# A minibinder against an SMI1 / KNR4 family protein

A single arginine stood out at the binding site of this target, an SMI1 / KNR4 family protein from Neisseriaceae. It sat on a helix, in a surface otherwise rich in aspartate and glutamate. The starting binder was an 84-residue minibinder that met this surface with three helices.

Target sequence: MDLIERIRRFFAENEIGETAGTPDTPQDVADIGQMLNLRPNPLYQKIISEFGPCYLGLELYARHRPDDGVIIQTQWFRQAAQDAGLSGYEHFLAIADNGSGDKILLGADSNELFLFAHDSGEILPLAQEYGCAGTLDGLIGEYLEEEENRNGKEDKDAQAV

Starting binder: MSRQERELAELEAELRALKDELYKLVVGDEELRPKFNKSALKFRQRAHRASRAGPESYAEIQEEFEEIYDEFKEILREARKKRQ

All structures and binding effects described here were computed, and none was measured. Each candidate carried one mutation, made on the incumbent (the best design up to that point) and judged against it.

## The target's loops and the Tyr130 helix

The first candidate carried Y23K, in binder helix 1. Tyr23 had rested against target Ser100, Asp102, His118 and Asp119, hydrogen bonding to Asp102 and His118. The prediction for this variant was that it bound the target worse. No reliable pose emerged, so the lysine's contacts could not be read. The ring's packing and hydrogen bonds may have been more than this design could spare, and the starting binder stayed the incumbent.

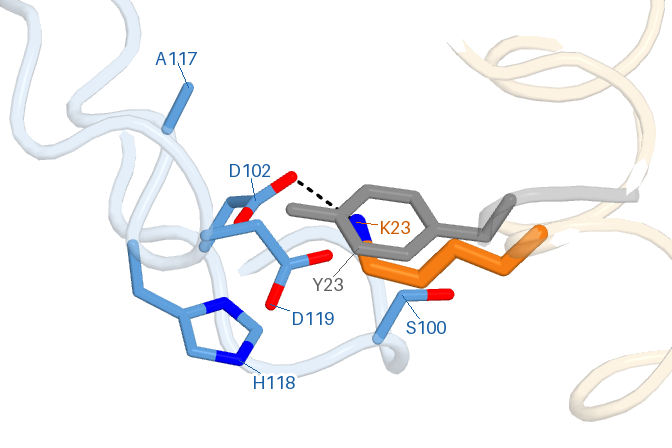
Y23K beside target Ser100, Asp102, His118 and Asp119, with the old side chain in gray, the new one in orange and target residues in blue. Here and below, any dashes link polar atoms that lie close in one sampled model; only those that persist from model to model count as bonds in the text.

N37G removed a side chain from binder helix 2. Asn37 had hydrogen bonded to both the side chain and backbone of target Glu129 and leaned on Tyr130. Owing to N37G, the modelled complex weakened. Glycine only grazed those residues, so the lost hydrogen bonds and packing were the likely cost, perhaps along with a less stable helix.

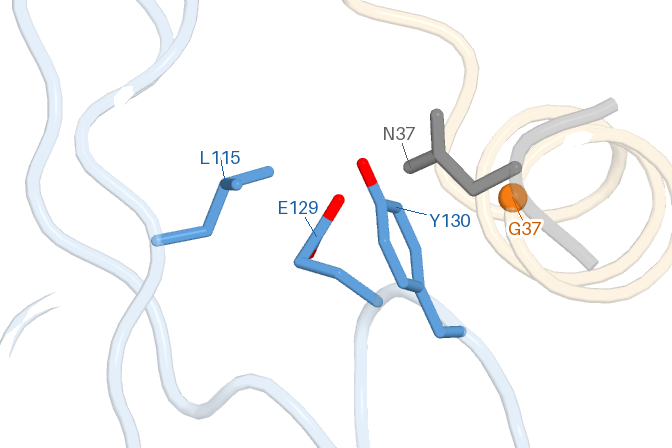
N37G with target Leu115, Glu129 and Tyr130.

R52T lay farther along helix 2, where binder Arg52 had lain against target Glu18 in a salt bridge. This variant was predicted to bind less tightly than the incumbent. Threonine hydrogen bonded to the backbone of target Ile16, and binder Arg44 gained a salt bridge to target Glu59. Apparently these did not make up for losing a long, positive side chain beside Glu18.

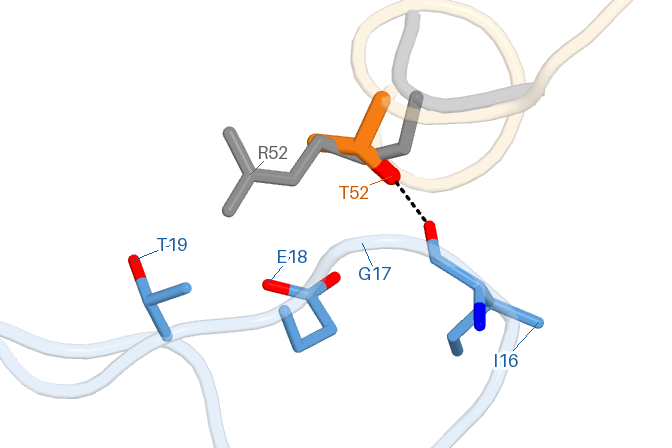
R52T with target Ile16, Gly17, Glu18 and Thr19.

Q45R changed a helix 2 glutamine that had hydrogen bonded to the backbone of target Gly57. Adding Q45R was expected to make binding tighter. Arginine kept that hydrogen bond, and binder Lys38 came to rest on target Tyr130. The direct contact was unchanged in kind, so the gain may have come from extra positive charge facing an acidic surface. This candidate became the incumbent.

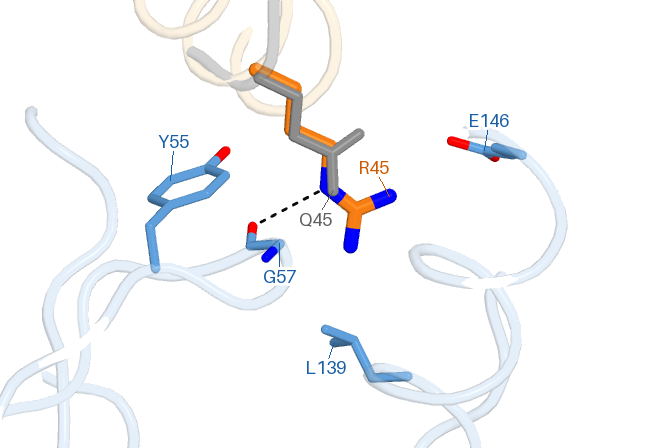
Q45R with target Tyr55, Gly57, Leu139 and Glu146.

## The patch around target Glu129

R33A shortened binder Arg33, in helix 2, which in the incumbent formed salt bridges with target Glu122 and Glu129. Given R33A, the expected binding was greatly diminished. The candidate could not be placed on the target with confidence. Alanine had neither the reach nor the charge to pair with the glutamates, which probably accounted for the loss.

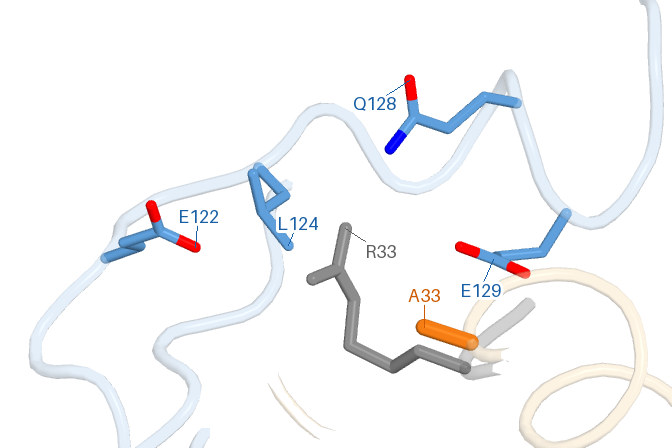
R33A with target Glu122, Leu124, Gln128 and Glu129.

R33Q put a neutral amide in place of the same glutamate-bridging arginine. The mutation made the binder bind far worse in the prediction, again without a dependable pose. Glutamine was fairly long and could donate hydrogen bonds, so polarity alone seemed insufficient here. The charge, or the full reach of arginine, was probably needed.

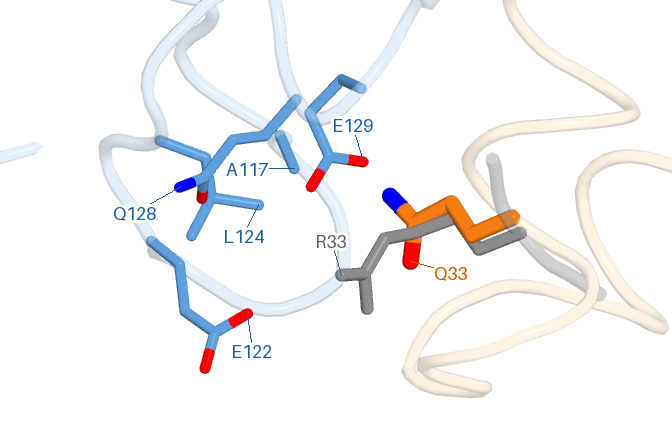
R33Q with target Ala117, Glu122, Leu124, Gln128 and Glu129.

N37F introduced an aromatic ring where binder Asn37 had hydrogen bonded to target Glu129 and touched Tyr130. As modelled, this variant bound the target far worse, and its position on the target was uncertain. Phenylalanine could not supply the hydrogen bond and may have been too bulky. Together with the milder loss from glycine, this suggested that overfilling the position cost more than emptying it.

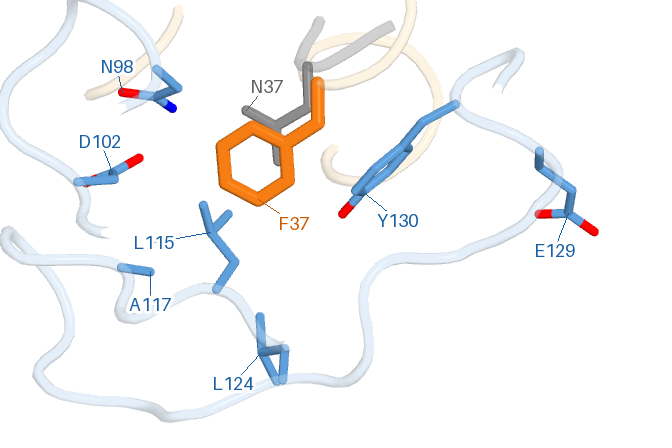
N37F with target Asn98, Asp102, Leu115, Glu129 and Tyr130.

R33Y exchanged binder Arg33, the partner of target Glu122 and Glu129, for tyrosine. With R33Y, the computed complex weakened, though less than with alanine or glutamine. Tyrosine hydrogen bonded to target Asp102 and settled against Leu115, Ala117 and Leu124, while binder Asn37 lost its hydrogen bond to Glu129. The ring's nonpolar contacts seemed to compensate only partly for the missing salt bridges.

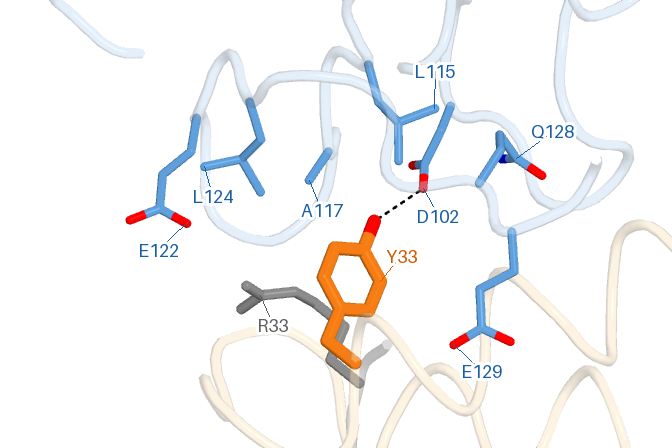
R33Y with target Asp102, Leu115, Ala117, Glu122, Leu124 and Glu129.

P34V altered the next residue of binder helix 2, a proline that had sat against target Glu129. The variant was predicted to bind about as tightly as the incumbent. Valine touched Glu129 too, and binder Asn37 regained a hydrogen bond to that residue's backbone. Elsewhere, binder Val27 lost contact with target Asp119, and binder Glu60 came near the like charge of target Glu154. One small nonpolar residue apparently served as well as another, and the incumbent kept its proline.

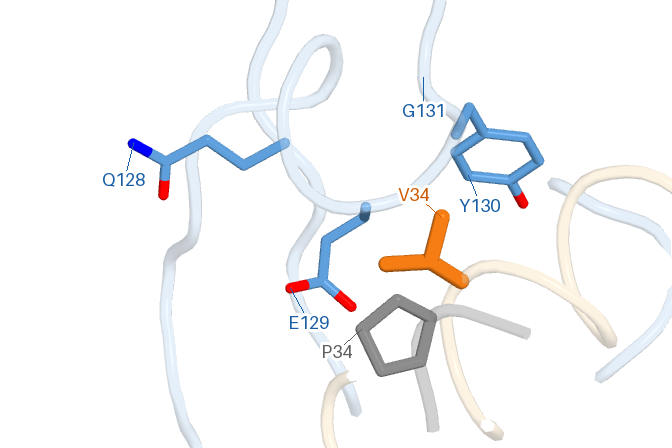
P34V with target Gln128, Glu129, Tyr130 and Gly131.

## Target Asp102, Asp119 and Tyr130

Y23K was then made on the incumbent carrying Q45R. Binder Tyr23 still lay against target Ser100, Asp102, His118 and Asp119, with hydrogen bonds to Asp102 and His118. Adding Y23K here was expected to tighten binding. Lysine stayed against Ser100 and formed salt bridges with Asp102 and Asp119, a plausible source of the gain, although binder Glu60 drew close to target Glu154.

The same mutation had lowered predicted binding in the starting design, which differed only at position 45. Arg45 may have steadied the pose enough for lysine to find the aspartates, but the contacts did not establish this. The candidate with Q45R and Y23K became the incumbent.

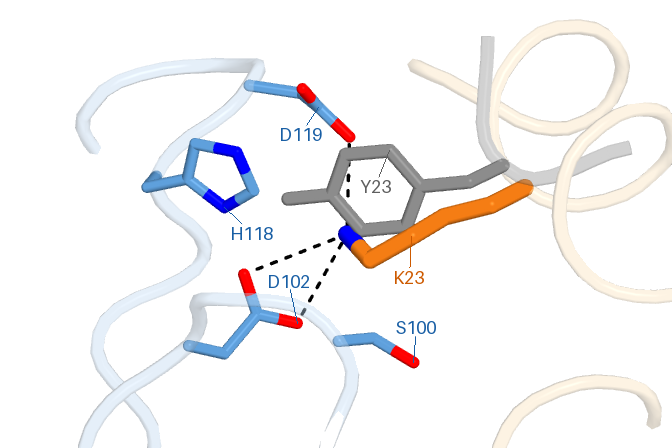
Y23K with target Ser100, Asp102, His118 and Asp119.

L41D placed an acid in binder helix 2, where Leu41 had rested on target Tyr130. Given L41D, the expected binding improved. Aspartate remained against Tyr130. Binder Arg44 gave up its salt bridge and backbone hydrogen bond with target Asp97 and instead bonded to the backbone of Gly57, while binder Arg33 stopped packing against Glu129. These shifts did not clearly explain why an acid helped on so acidic a target. The new incumbent carried Q45R, Y23K and L41D.

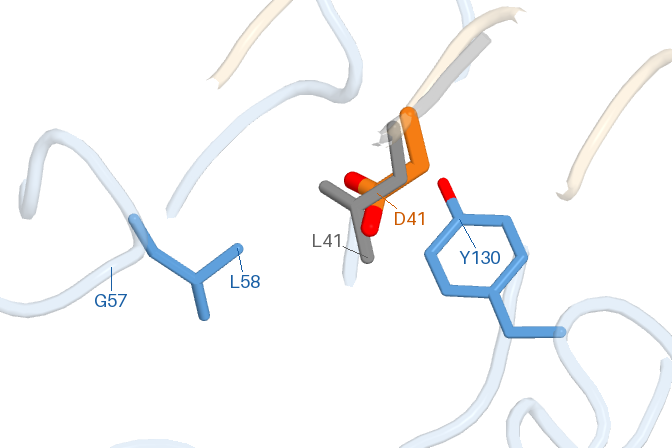
L41D with target Gly57, Leu58 and Tyr130.

## Target Arg150 and the binder's three helices

E64D shortened a glutamate in binder helix 3 that had formed a salt bridge with target Arg150, the site's lone arginine. In the prediction, E64D made the binder bind no differently. Aspartate held no lasting contact with the target, suggesting that the bridge had contributed little. The incumbent was unchanged.

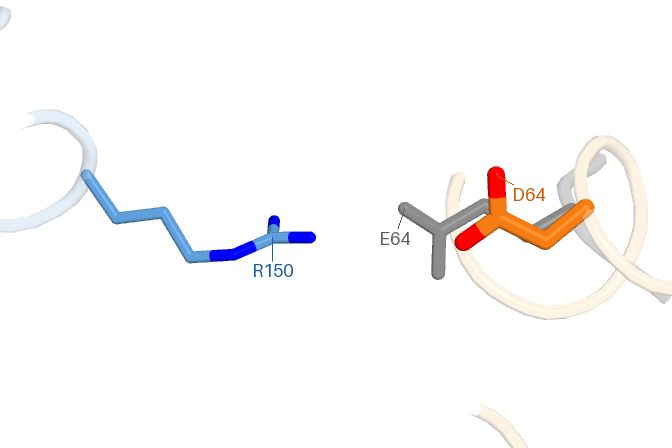
E64D with target Arg150.

E5K reversed a charge early in binder helix 1, where Glu5 had made no persistent contact with the target. This variant was predicted to bind about the same. Lysine made none either, so positive charge this far from the interface seemed to offer nothing.

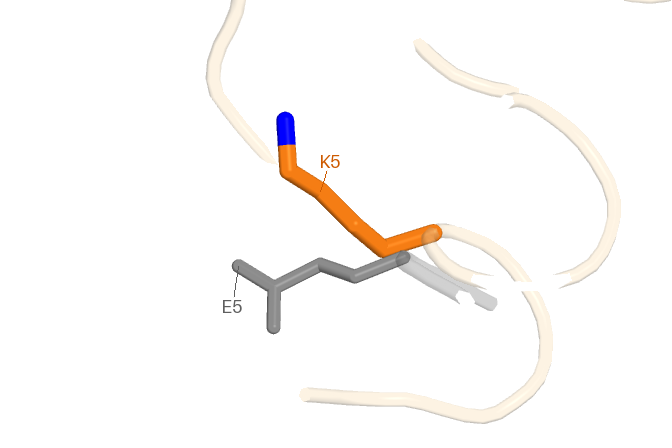
E5K, with no target residue near enough to be drawn.

N37W put the largest aromatic side chain in place of binder Asn37, still hydrogen bonded to target Glu129 and in contact with Tyr130. Owing to N37W, the modelled complex weakened sharply, and no trustworthy pose was found. As with phenylalanine, the likeliest reading was that a large ring did not fit where the small amide had.

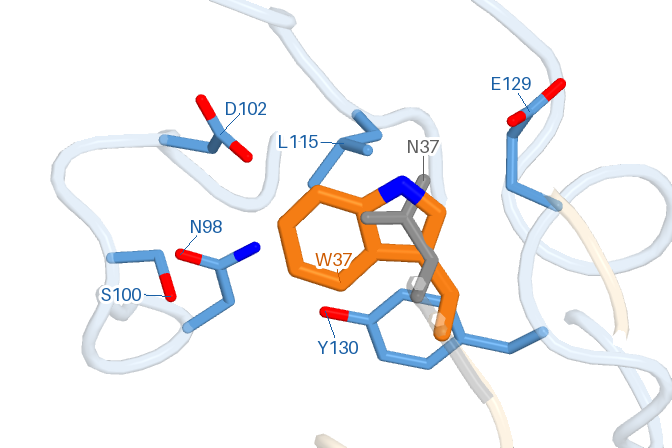
N37W with target Asn98, Ser100, Asp102, Leu115, Glu129 and Tyr130.

E60S neutralized binder Glu60, the other helix 3 glutamate paired with target Arg150. The variant was computed to bind about as tightly as the incumbent. Serine had no stable contact with the target. Exposed salt bridges often add little because water competes for both charges, which may have applied here. Glu60 was retained.

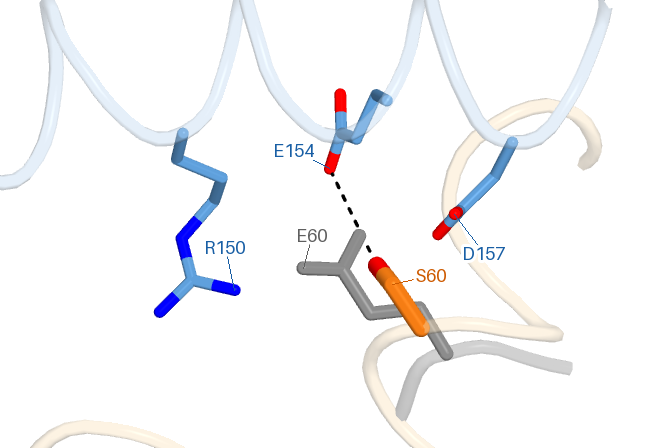
E60S with target Arg150, Glu154 and Asp157.

P34E added a negative charge at binder Pro34, which by then only brushed target Gln128 and Glu129. Adding P34E was expected to make binding much weaker. The pose was too uncertain to show new contacts. Since valine had been tolerated in an earlier incumbent, loss of the proline was an unlikely cause. Repulsion from Glu129, or competition for the neighbouring binder Arg33, seemed more plausible.

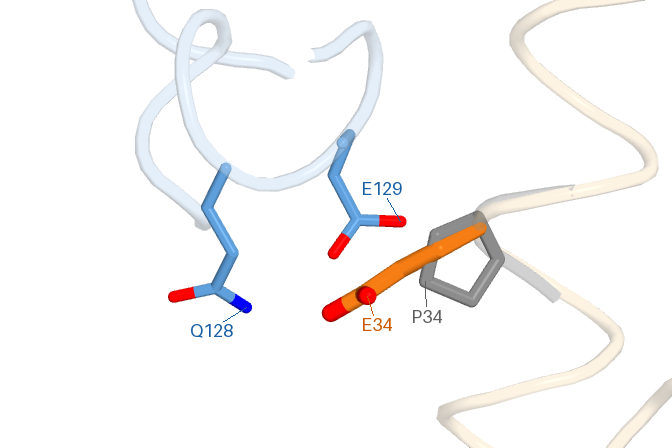
P34E laid onto the earlier design's pose, with target Gln128 and Glu129.

E60T tried a branched, neutral side chain in place of binder Glu60 and its salt bridge to target Arg150. Given E60T, the expected binding was essentially unaltered. Threonine did not engage the target, while binder Arg33 picked up contact with target Leu124. Like serine, it suggested that this bridge was dispensable, and it was not carried forward.

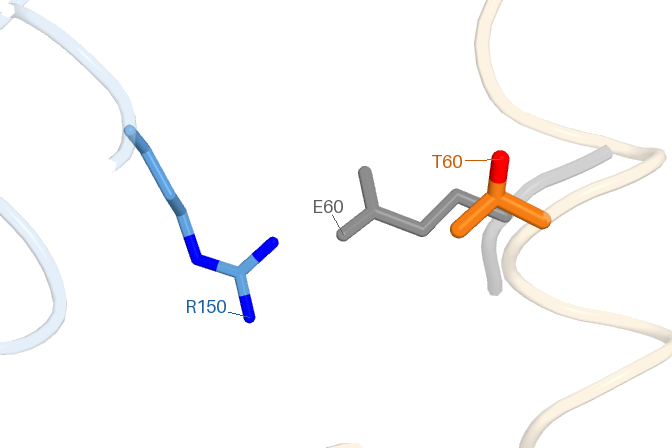
E60T with target Arg150.

E64P put proline into binder helix 3, where Glu64 had paired with target Arg150. In the prediction, the mutation left the binder binding about as before. Proline made no sustained contact with the target. Although proline often disrupts helices, any distortion here apparently mattered little to the interface. The incumbent stood.

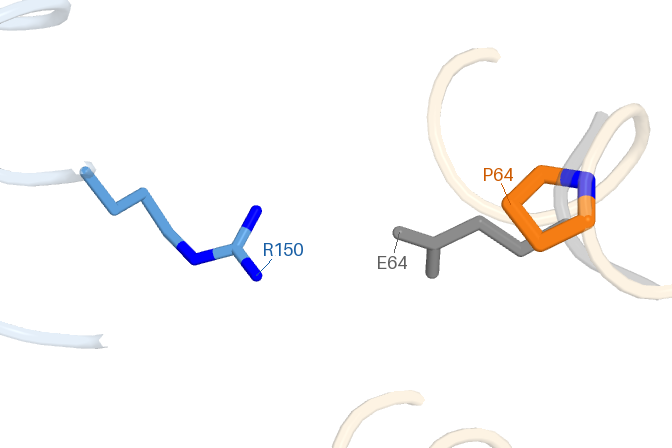
E64P with target Arg150.

## The whole interface

The best design overall carried Y23K, L41D and Q45R. It had a confidently modelled interface and was predicted to bind far better than the starting binder.

Final binder: MSRQERELAELEAELRALKDELKKLVVGDEELRPKFNKSADKFRRRAHRASRAGPESYAEIQEEFEEIYDEFKEILREARKKRQ

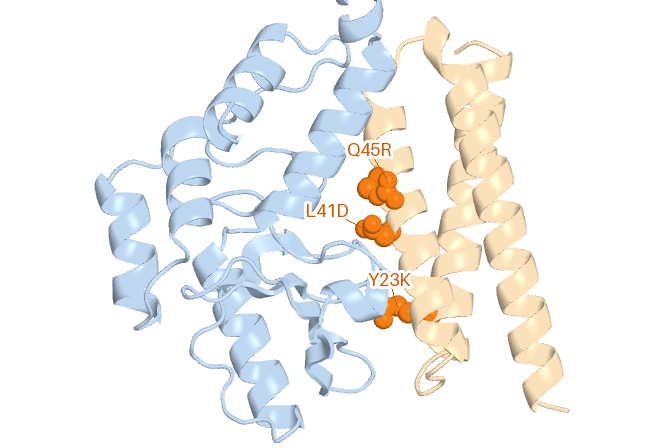
The whole final complex, with the target in pale blue, the binder in pale orange and the side chains that differed from the start as orange spheres.

The predictions favored a binder anchored by helix 2 at target Glu129 and Tyr130. Binder position 33 needed arginine among the residues tried, with tyrosine only a partial substitute. Position 37 needed the small, hydrogen-bonding asparagine, and position 34 accepted proline or valine. Aspartate was preferred to leucine at position 41, for reasons that stayed unclear.

They also favored long, positive side chains facing the target's other acids. These were binder Arg52 at target Glu18, binder Arg45 (which paired with target Glu146 in the final model) and binder Lys23 at target Asp102 and Asp119. The lysine helped only with Arg45 already present. Binder Lys19, Arg44 and His48 also made contacts but were never mutated, so their importance was untested.

The changes to avoid, by these predictions, were losing the arginine at position 33 or 52, placing glycine or a large ring at 37, and placing glutamate at 34. Added positive charge at distant position 5 brought no benefit. Target Arg150, distinctive as it was, asked little of helix 3: its salt bridge with either binder Glu60 or Glu64 could be given up singly at no evident cost to predicted binding.